Side-chain choices in a minibinder for a nuclear transport factor 2 family protein

How does a binder fit a site where oily and aromatic side chains lie among acids and bases? Covering nonpolar surface is generally favorable, but any polar group covered along with it loses water and needs a new partner. The target posing this problem is a nuclear transport factor 2 family protein from Actinomycetes, and the binder is a helical protein of 91 residues.

Target sequence: MPHRSSSAPTRVSAELHVEVQAFYAFQLPLLEDRKLEEFVHTFTEDGSYAQVKDGWELAGRENLLAAMSQAIPYYGNKIFRHWFDKFVIEQVAEDEISVVFRSLVSVTDETGAVVLEPSSTVEDILVRRDGRLFTRSRVVRRDVAAPDGAPADAD

Starting binder: SKETEKIIETLARILIKFAVGGGLEALTEEEKEQFMEGFEKVLDMGYVERSKTRRRLIRAIRKRGKKNPDMTDEKEKKLVALVKMLLSFFF

Folding the sequences together gives this model.
């Protein structure tokens, strides 16, 4: 038990906080502007994206691009904006950063009406490669209440 | 609602034709428009209703698929996966 005091997490620097936020400020407009090829290259080649409450996961840059290319046109001319906040950042290895945060997405239609998707808690693992950050995994859990035993949407 | 039921039945019919007919080329321009309009209506629902409607659509696809000899298990799995992705918000 006493040995745990030597493993207390290191407080992350202000520079890392700014770097992480700058990374998302770079990454999200790529998706929002439907630049899907550029967006998936902000993930590692084996990068993954999971939506826990919907029971699916996509692994690999090519699978992510294929899925997003099929899905995003059905949003038509809607404008969506991601609002990421409440970052909890931890250096978990020399080149590996854990980021836990809250996500909200606004969707604006052609009349200017705005609808919000339910908020989510998101767990990212970011990795540093040649001085740049990449997303290795993103796990999204919608903040929707479900009674015990509610069926997953996976069937 | 009866409007939602009609959307589900229309989408299920079109999606089966898509899956067994080799993709978008199996669909008429009118069917492509109905597909787009139906999907947009479902995506405009709130999360809970969209999730319920997605499950109902998947059940409808499976029911229709059982009656279609060209619907293989592999095609059905791919079609169901496509519906789950397209009616999930990626965020």
């Amino acid at each position: 038990m006493p040995h745990r005091s030597s493993s207390a997490p290191t407080r992350v620097s202000a520079e890392l906080h700014v770097e992480v936020q700058a990374f998302y400020a770079f990454q999200l407009p790529l998706l929002e502007d439907r630049k899907l090829e550029e967006f998936v290259h902000t993930f590692t080649e084996d990068g993954s994206y999971a939506q826990v409450k919907d029971g699916w996961e996509l692994a690999g840059r090519e699978n992510l691009l294929a899925a997003m290319s099929q899905a995003i046109p059905y949003y038509g001319n809607k404008i969506f904006r991601h609002w990421f906040d409440k970052f909890v950042i931890e250096q978990v290895a020399e080149d590996e950063i854990s980021v836990v945060f809250r996500s909200l997405v606004s969707v604006t239609d052609e009349t200017g009406a705005v609808v919000l998707e339910p908020s989510s808690t998101v767990e990212d693992i970011l990795v540093r490669r040649d001085g740049r950050l990449f997303t290795r995994s993103r796990v999204v859990r919608r903040d929707v209440a479900a009674p015990d035993g509610a069926p997953a949407d996976a069937d | 609602s009866k409007e939602t039921e009609k959307i589900i039945e229309t989408l299920a019919r079109i999606l089966i034709k898509f899956a067994v007919g080799g993709g978008l080329e199996a669909l008429t321009e009118e069917e492509k428009e109905q597909f787009m309009e139906g999907f947009e209506k479902v995506l405009d629902m709130g999360y809970v209703e969209r999730s319920k409607t997605r499950r109902r659509l998947i059940r409808a696809i499976r029911k229709r698929g059982k009656k279609n000899p060209d619907m293989t298990d592999e095609k059905e799995k791919k079609l169901v996966a496509l519906v789950k992705m397209l009616l999930s918000f990626f965020f």

At the start, the binder's second helix lies against the target's Y74, and its third faces charged target residues including D54, E117 and R142. Its fourth helix and C-terminal tail reach the target's W56, M68, Y75 and their neighbors. Every structure and binding effect here is a computer prediction, not a measurement. Each trial mutates the best design so far and is compared with it.

What does L86I do in the binder's fourth helix? Predicted affinity is much higher, and the mutation is kept. Leucine touches the target's Q70, A71 and Y74. Isoleucine retains the last two and adds a backbone hydrogen bond to the target's Y75. The binder shifts, bringing its M85 against the target's M68. Branching closer to the backbone may let this helix settle more snugly.

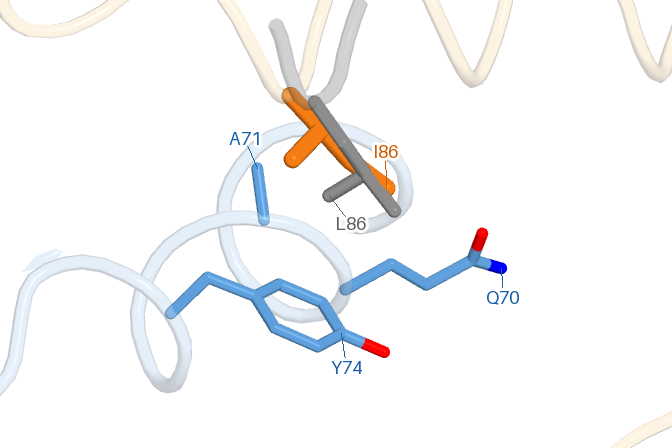
L86I with the target's Q70, A71 and Y74, showing the old side chain in gray, the new one in orange and target residues in blue. Here and below, any dashes link polar atoms that lie close in one sampled model; the discussion ignores those that don't recur across predictions.

How does D44Y, in the second helix, fare? It is predicted to diminish binding sharply and is dropped. Aspartate forms a salt bridge with the target's K78, whereas tyrosine only rests against that lysine, and the binder moves. The ring probably cannot make up for the lost charge pair.

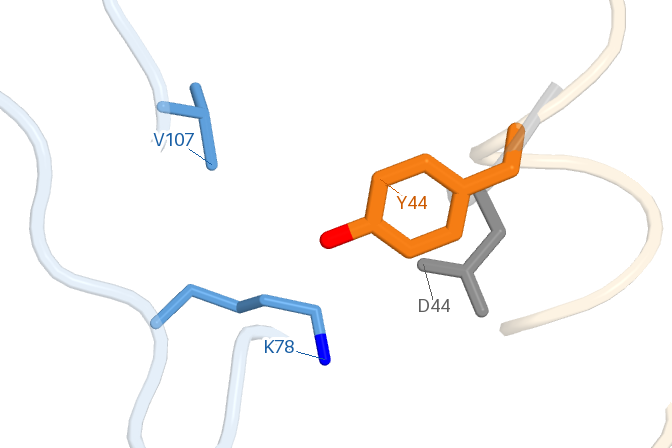
D44Y with the target's K78 and V107.

What happens when R55L in the third helix joins S88Y in the fourth? Predicted affinity is far lower, so neither stays. Binder position 55 only grazes the target either way. At 88, tyrosine lies against the target's Q51 and R142 but gives up serine's hydrogen bonds to W56 and Y75. A bulky ring may suit this polar spot poorly, though the trial does not separate the two mutations.

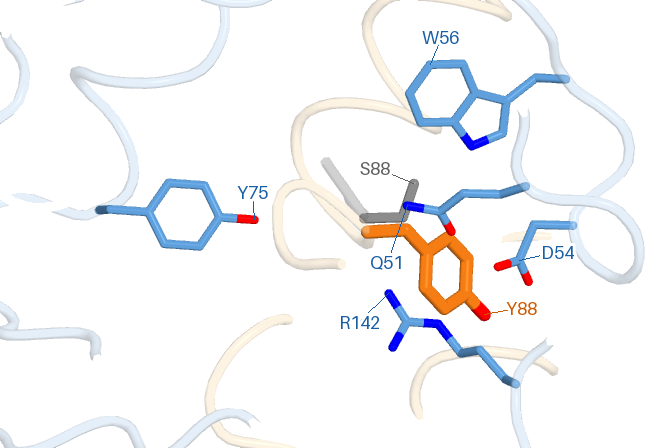
S88Y with the target's Q51, D54, W56, Y75 and R142.

And F89N with F90G, in the tail? The pair is predicted to boost binding, and both are carried forward. The phenylalanines make broad contacts, including with the target's I72 and Y75. After a shift in the binder's position, asparagine touches the target's F80 and hydrogen-bonds to E117, while glycine makes a backbone hydrogen bond to the target's Y75. A more polar, flexible tail may fit better, but neither mutation can be credited alone.

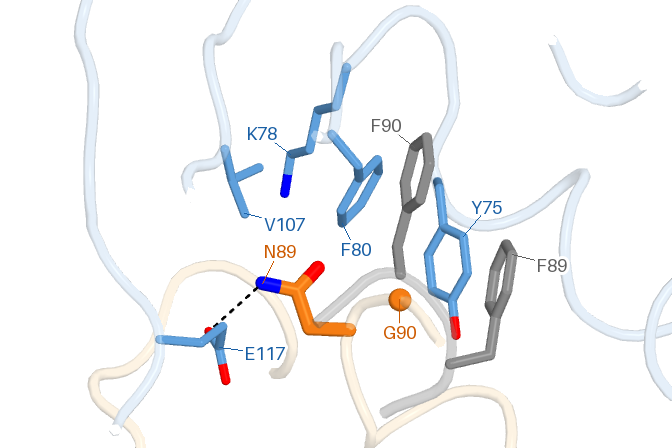
F89N and F90G, with the old binder laid onto the new pose, beside the target's Y75, K78, F80, V107 and E117.

What is the effect of M85V in the fourth helix? It is predicted to be very harmful, and methionine stays. That long side chain spans the target's W56, L58, A67 and M68, of which valine reaches only W56. A backbone hydrogen bond to the target's Y75 also disappears. This nonpolar patch seems to need reach as well as oiliness.

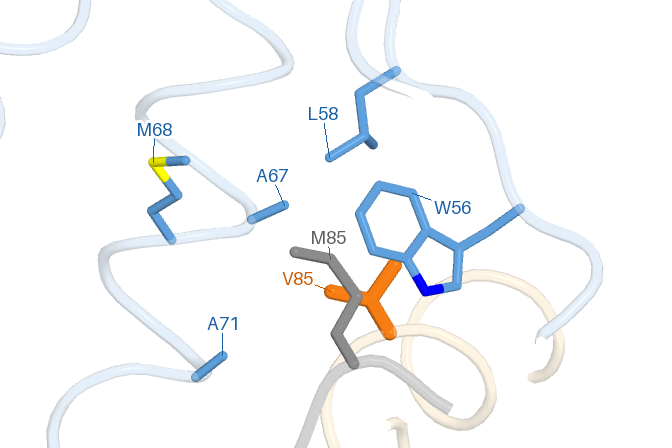
M85V with the target's W56, L58, A67, M68 and A71.

What about F35M in the second helix? Predicted affinity is higher, and the mutation joins the best design so far. Both side chains lean on the target's Y74, so the local contacts do not explain the gain. Elsewhere the changes are mixed: the binder's R62 gains a hydrogen bond to the backbone of the target's D155, for example, while the binder's M85 loses touch with the target's M68.

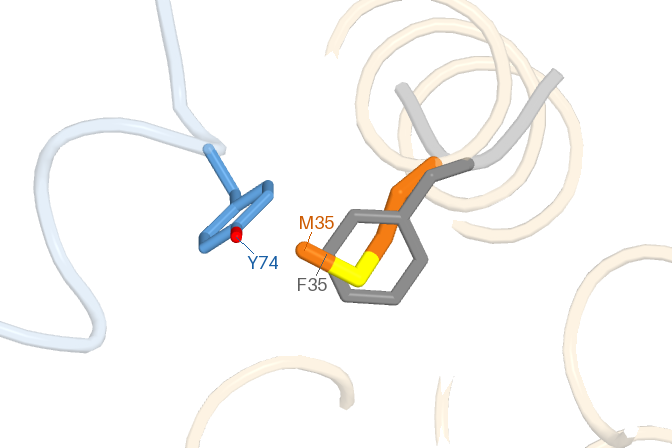
F35M with the target's Y74.

How do R55A in the third helix and N89S in the tail do together? They are predicted to diminish binding and are set aside. Binder position 55 remains at the fringe of the interface. Serine at 89 preserves the hydrogen bond to the target's E117 but loses asparagine's close fit against F80 and E117. That loss is a plausible cause, although R55A may contribute.

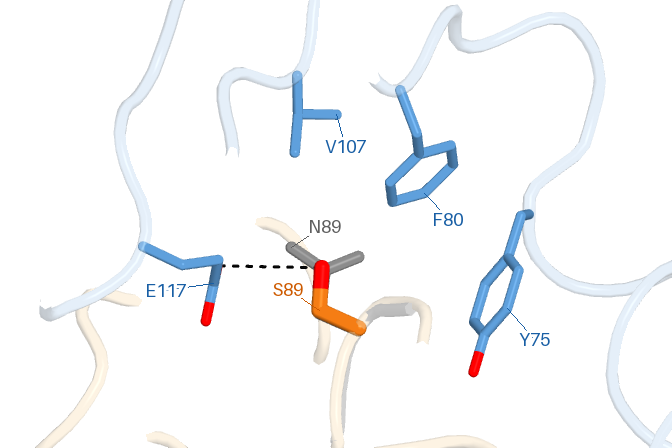
N89S with the target's Y75, F80, V107 and E117.

What comes of R50Y in the third helix? Predicted affinity is much lower, and arginine is retained. It forms a salt bridge with the target's E117, despite sitting near the target's positive R142. With tyrosine, the complex cannot be modelled reliably, so the new contacts are unknown. Losing the charge pair is a likely reason.

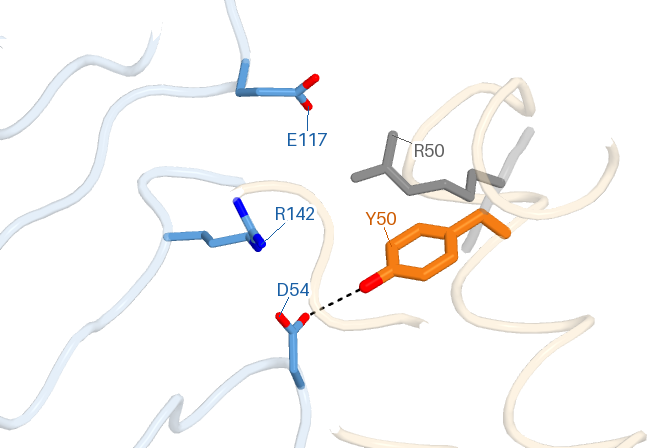
R50Y with the target's D54, E117 and R142.

How does the fourth helix take I86F? The mutation is predicted to be strongly harmful and is not kept. Isoleucine nestles against the target's A71 and Y74, with a backbone hydrogen bond to Y75, while the phenylalanine variant has no dependable placement. Since isoleucine also outperforms leucine, shape appears to matter here beyond simple hydrophobicity.

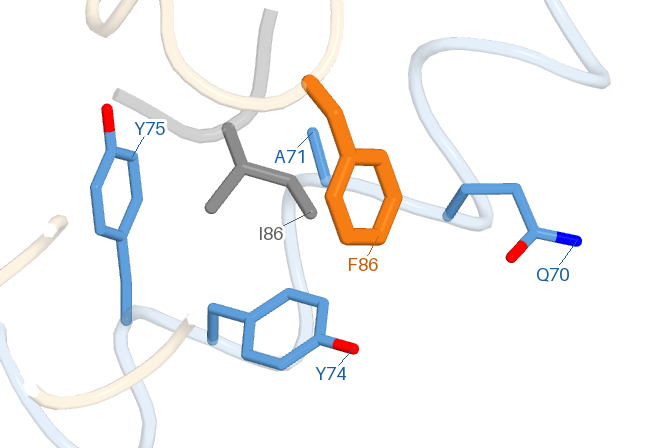
I86F with the target's Q70, A71, Y74 and Y75.

What does M35K bring to the second helix? Lower predicted affinity, so methionine remains. Lysine swaps nonpolar contact with the target's Y74 for a hydrogen bond, and the binder's M85 and I86 lose their backbone hydrogen bonds to the target's Y75. The new bond may not repay the cost of drawing a charge partly out of water.

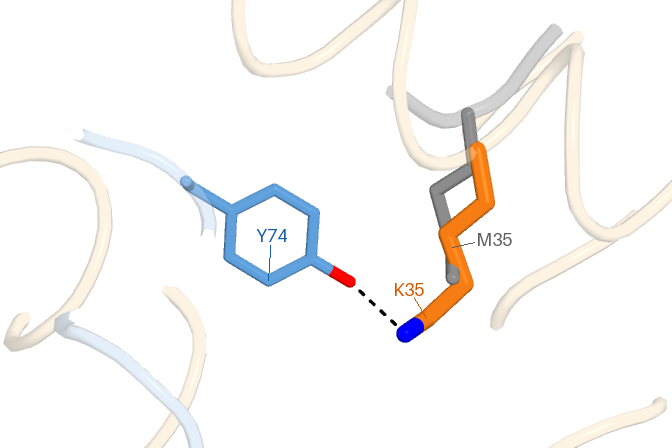
M35K with the target's Y74.

What if L43N in the second helix is paired with G46P in the following loop? The pair is predicted to be harmless but no help, and is not adopted. Leucine's contact with the target's Y75 fades to a glancing one with asparagine, and neither glycine nor proline engages the target consistently. A new hydrogen bond between the binder's Y47 and the target's D54 may offset the loss.

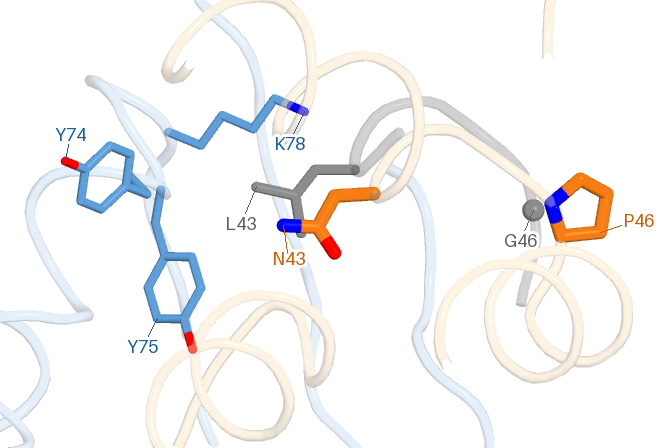
L43N and G46P with the target's Y74, Y75 and K78.

Where does R50E leave the design? Predicted affinity is far lower, and the mutation is discarded. The third helix loses its salt bridge to the target's E117, and glutamate finds no lasting partner, even in the target's R142. Taken with R50Y, this suggests that pairing with the target's acid outweighs any repulsion from its nearby arginine.

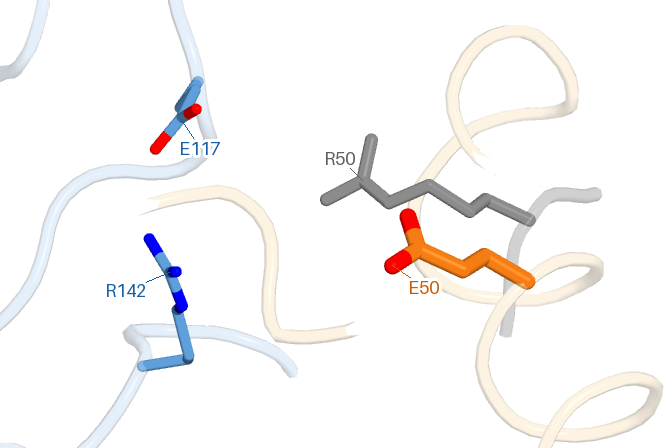
R50E with the target's E117 and R142.

What follows from M36I in the second helix plus S88V in the fourth? Together they are predicted to be harmful, and both are dropped. Isoleucine, like methionine, contacts the target's Y74. Valine keeps a backbone hydrogen bond to the target's R142 but lacks serine's hydrogen bonds to D54 and W56. The missing hydroxyl is the likelier cause, though it is not tested alone.

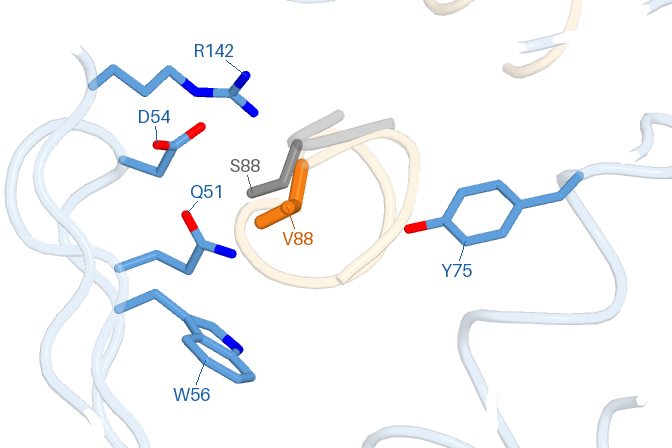
S88V with the target's Q51, D54, W56, Y75 and R142.

How about E40V in the second helix with V80N in the fourth? Predicted affinity is essentially unchanged, and neither is taken forward. Binder position 40 just brushes the target's Y74 before and after, and position 80 makes no persistent contact. Both probably lie too far from the main interface to matter much.

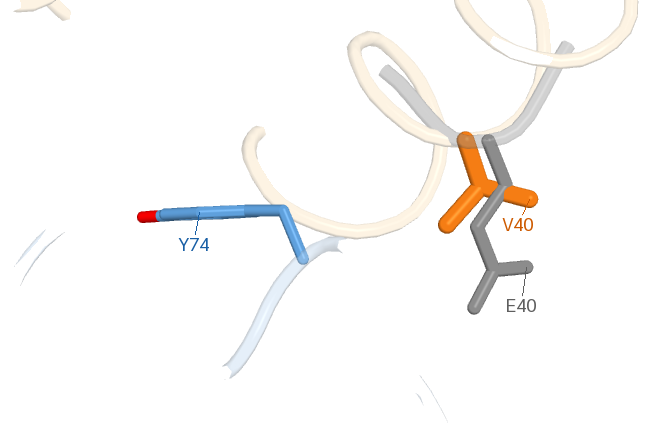
E40V with the target's Y74.

What does Y47L do in the third helix? It is predicted to diminish binding, so tyrosine stays. The ring covers the target's P118, R142 and V144, while leucine meets only P118. A broad, flat side chain seems better able to span this surface.

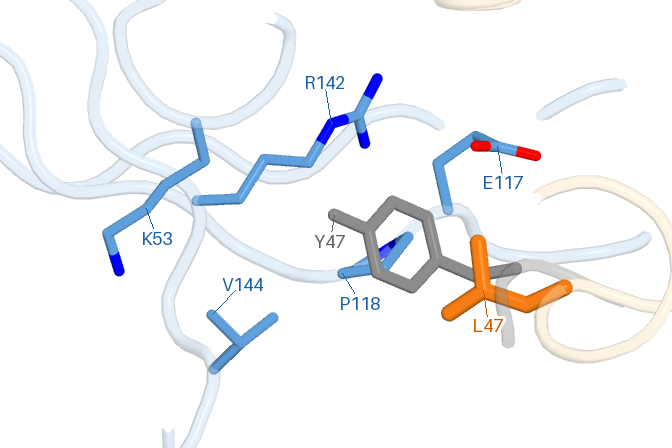
Y47L with the target's K53, E117, P118, R142 and V144.

Which design comes out best overall? It carries F35M, L86I, F89N and F90G. Its predicted affinity is much higher than that of the starting binder, and its interface is modelled with confidence.

Final binder: SKETEKIIETLARILIKFAVGGGLEALTEEEKEQMMEGFEKVLDMGYVERSKTRRRLIRAIRKRGKKNPDMTDEKEKKLVALVKMILSNGF

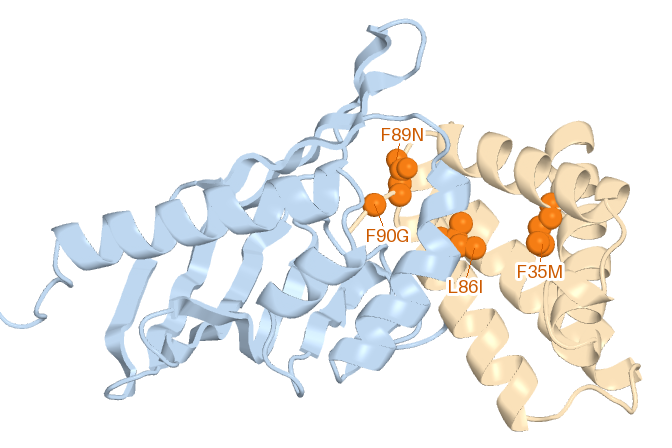
The whole final complex, with the target in pale blue, the binder in pale orange and side chains that differ from the start as orange spheres.

So what does this target want from a binder? On its nonpolar surfaces, the predictions favor particular shapes: a long methionine at binder position 85 for the target's W56, L58 and A67, isoleucine at 86 for A71 and Y74, methionine at 35 for Y74, and tyrosine at 47 for P118, R142 and V144. In the tail they favor asparagine and glycine together at 89 and 90, with the binder's F91 lying among the target's L31, Y49, W56 and Y75.

For the polar groups, the predictions favor arginine at binder position 50 opposite the target's E117, aspartate at 44 opposite K78, and probably serine at 88 for D54 and W56. They argue against breaking either salt bridge, shortening the binder's side chains at 47 or 85, or placing phenylalanine at 86 or lysine at 35.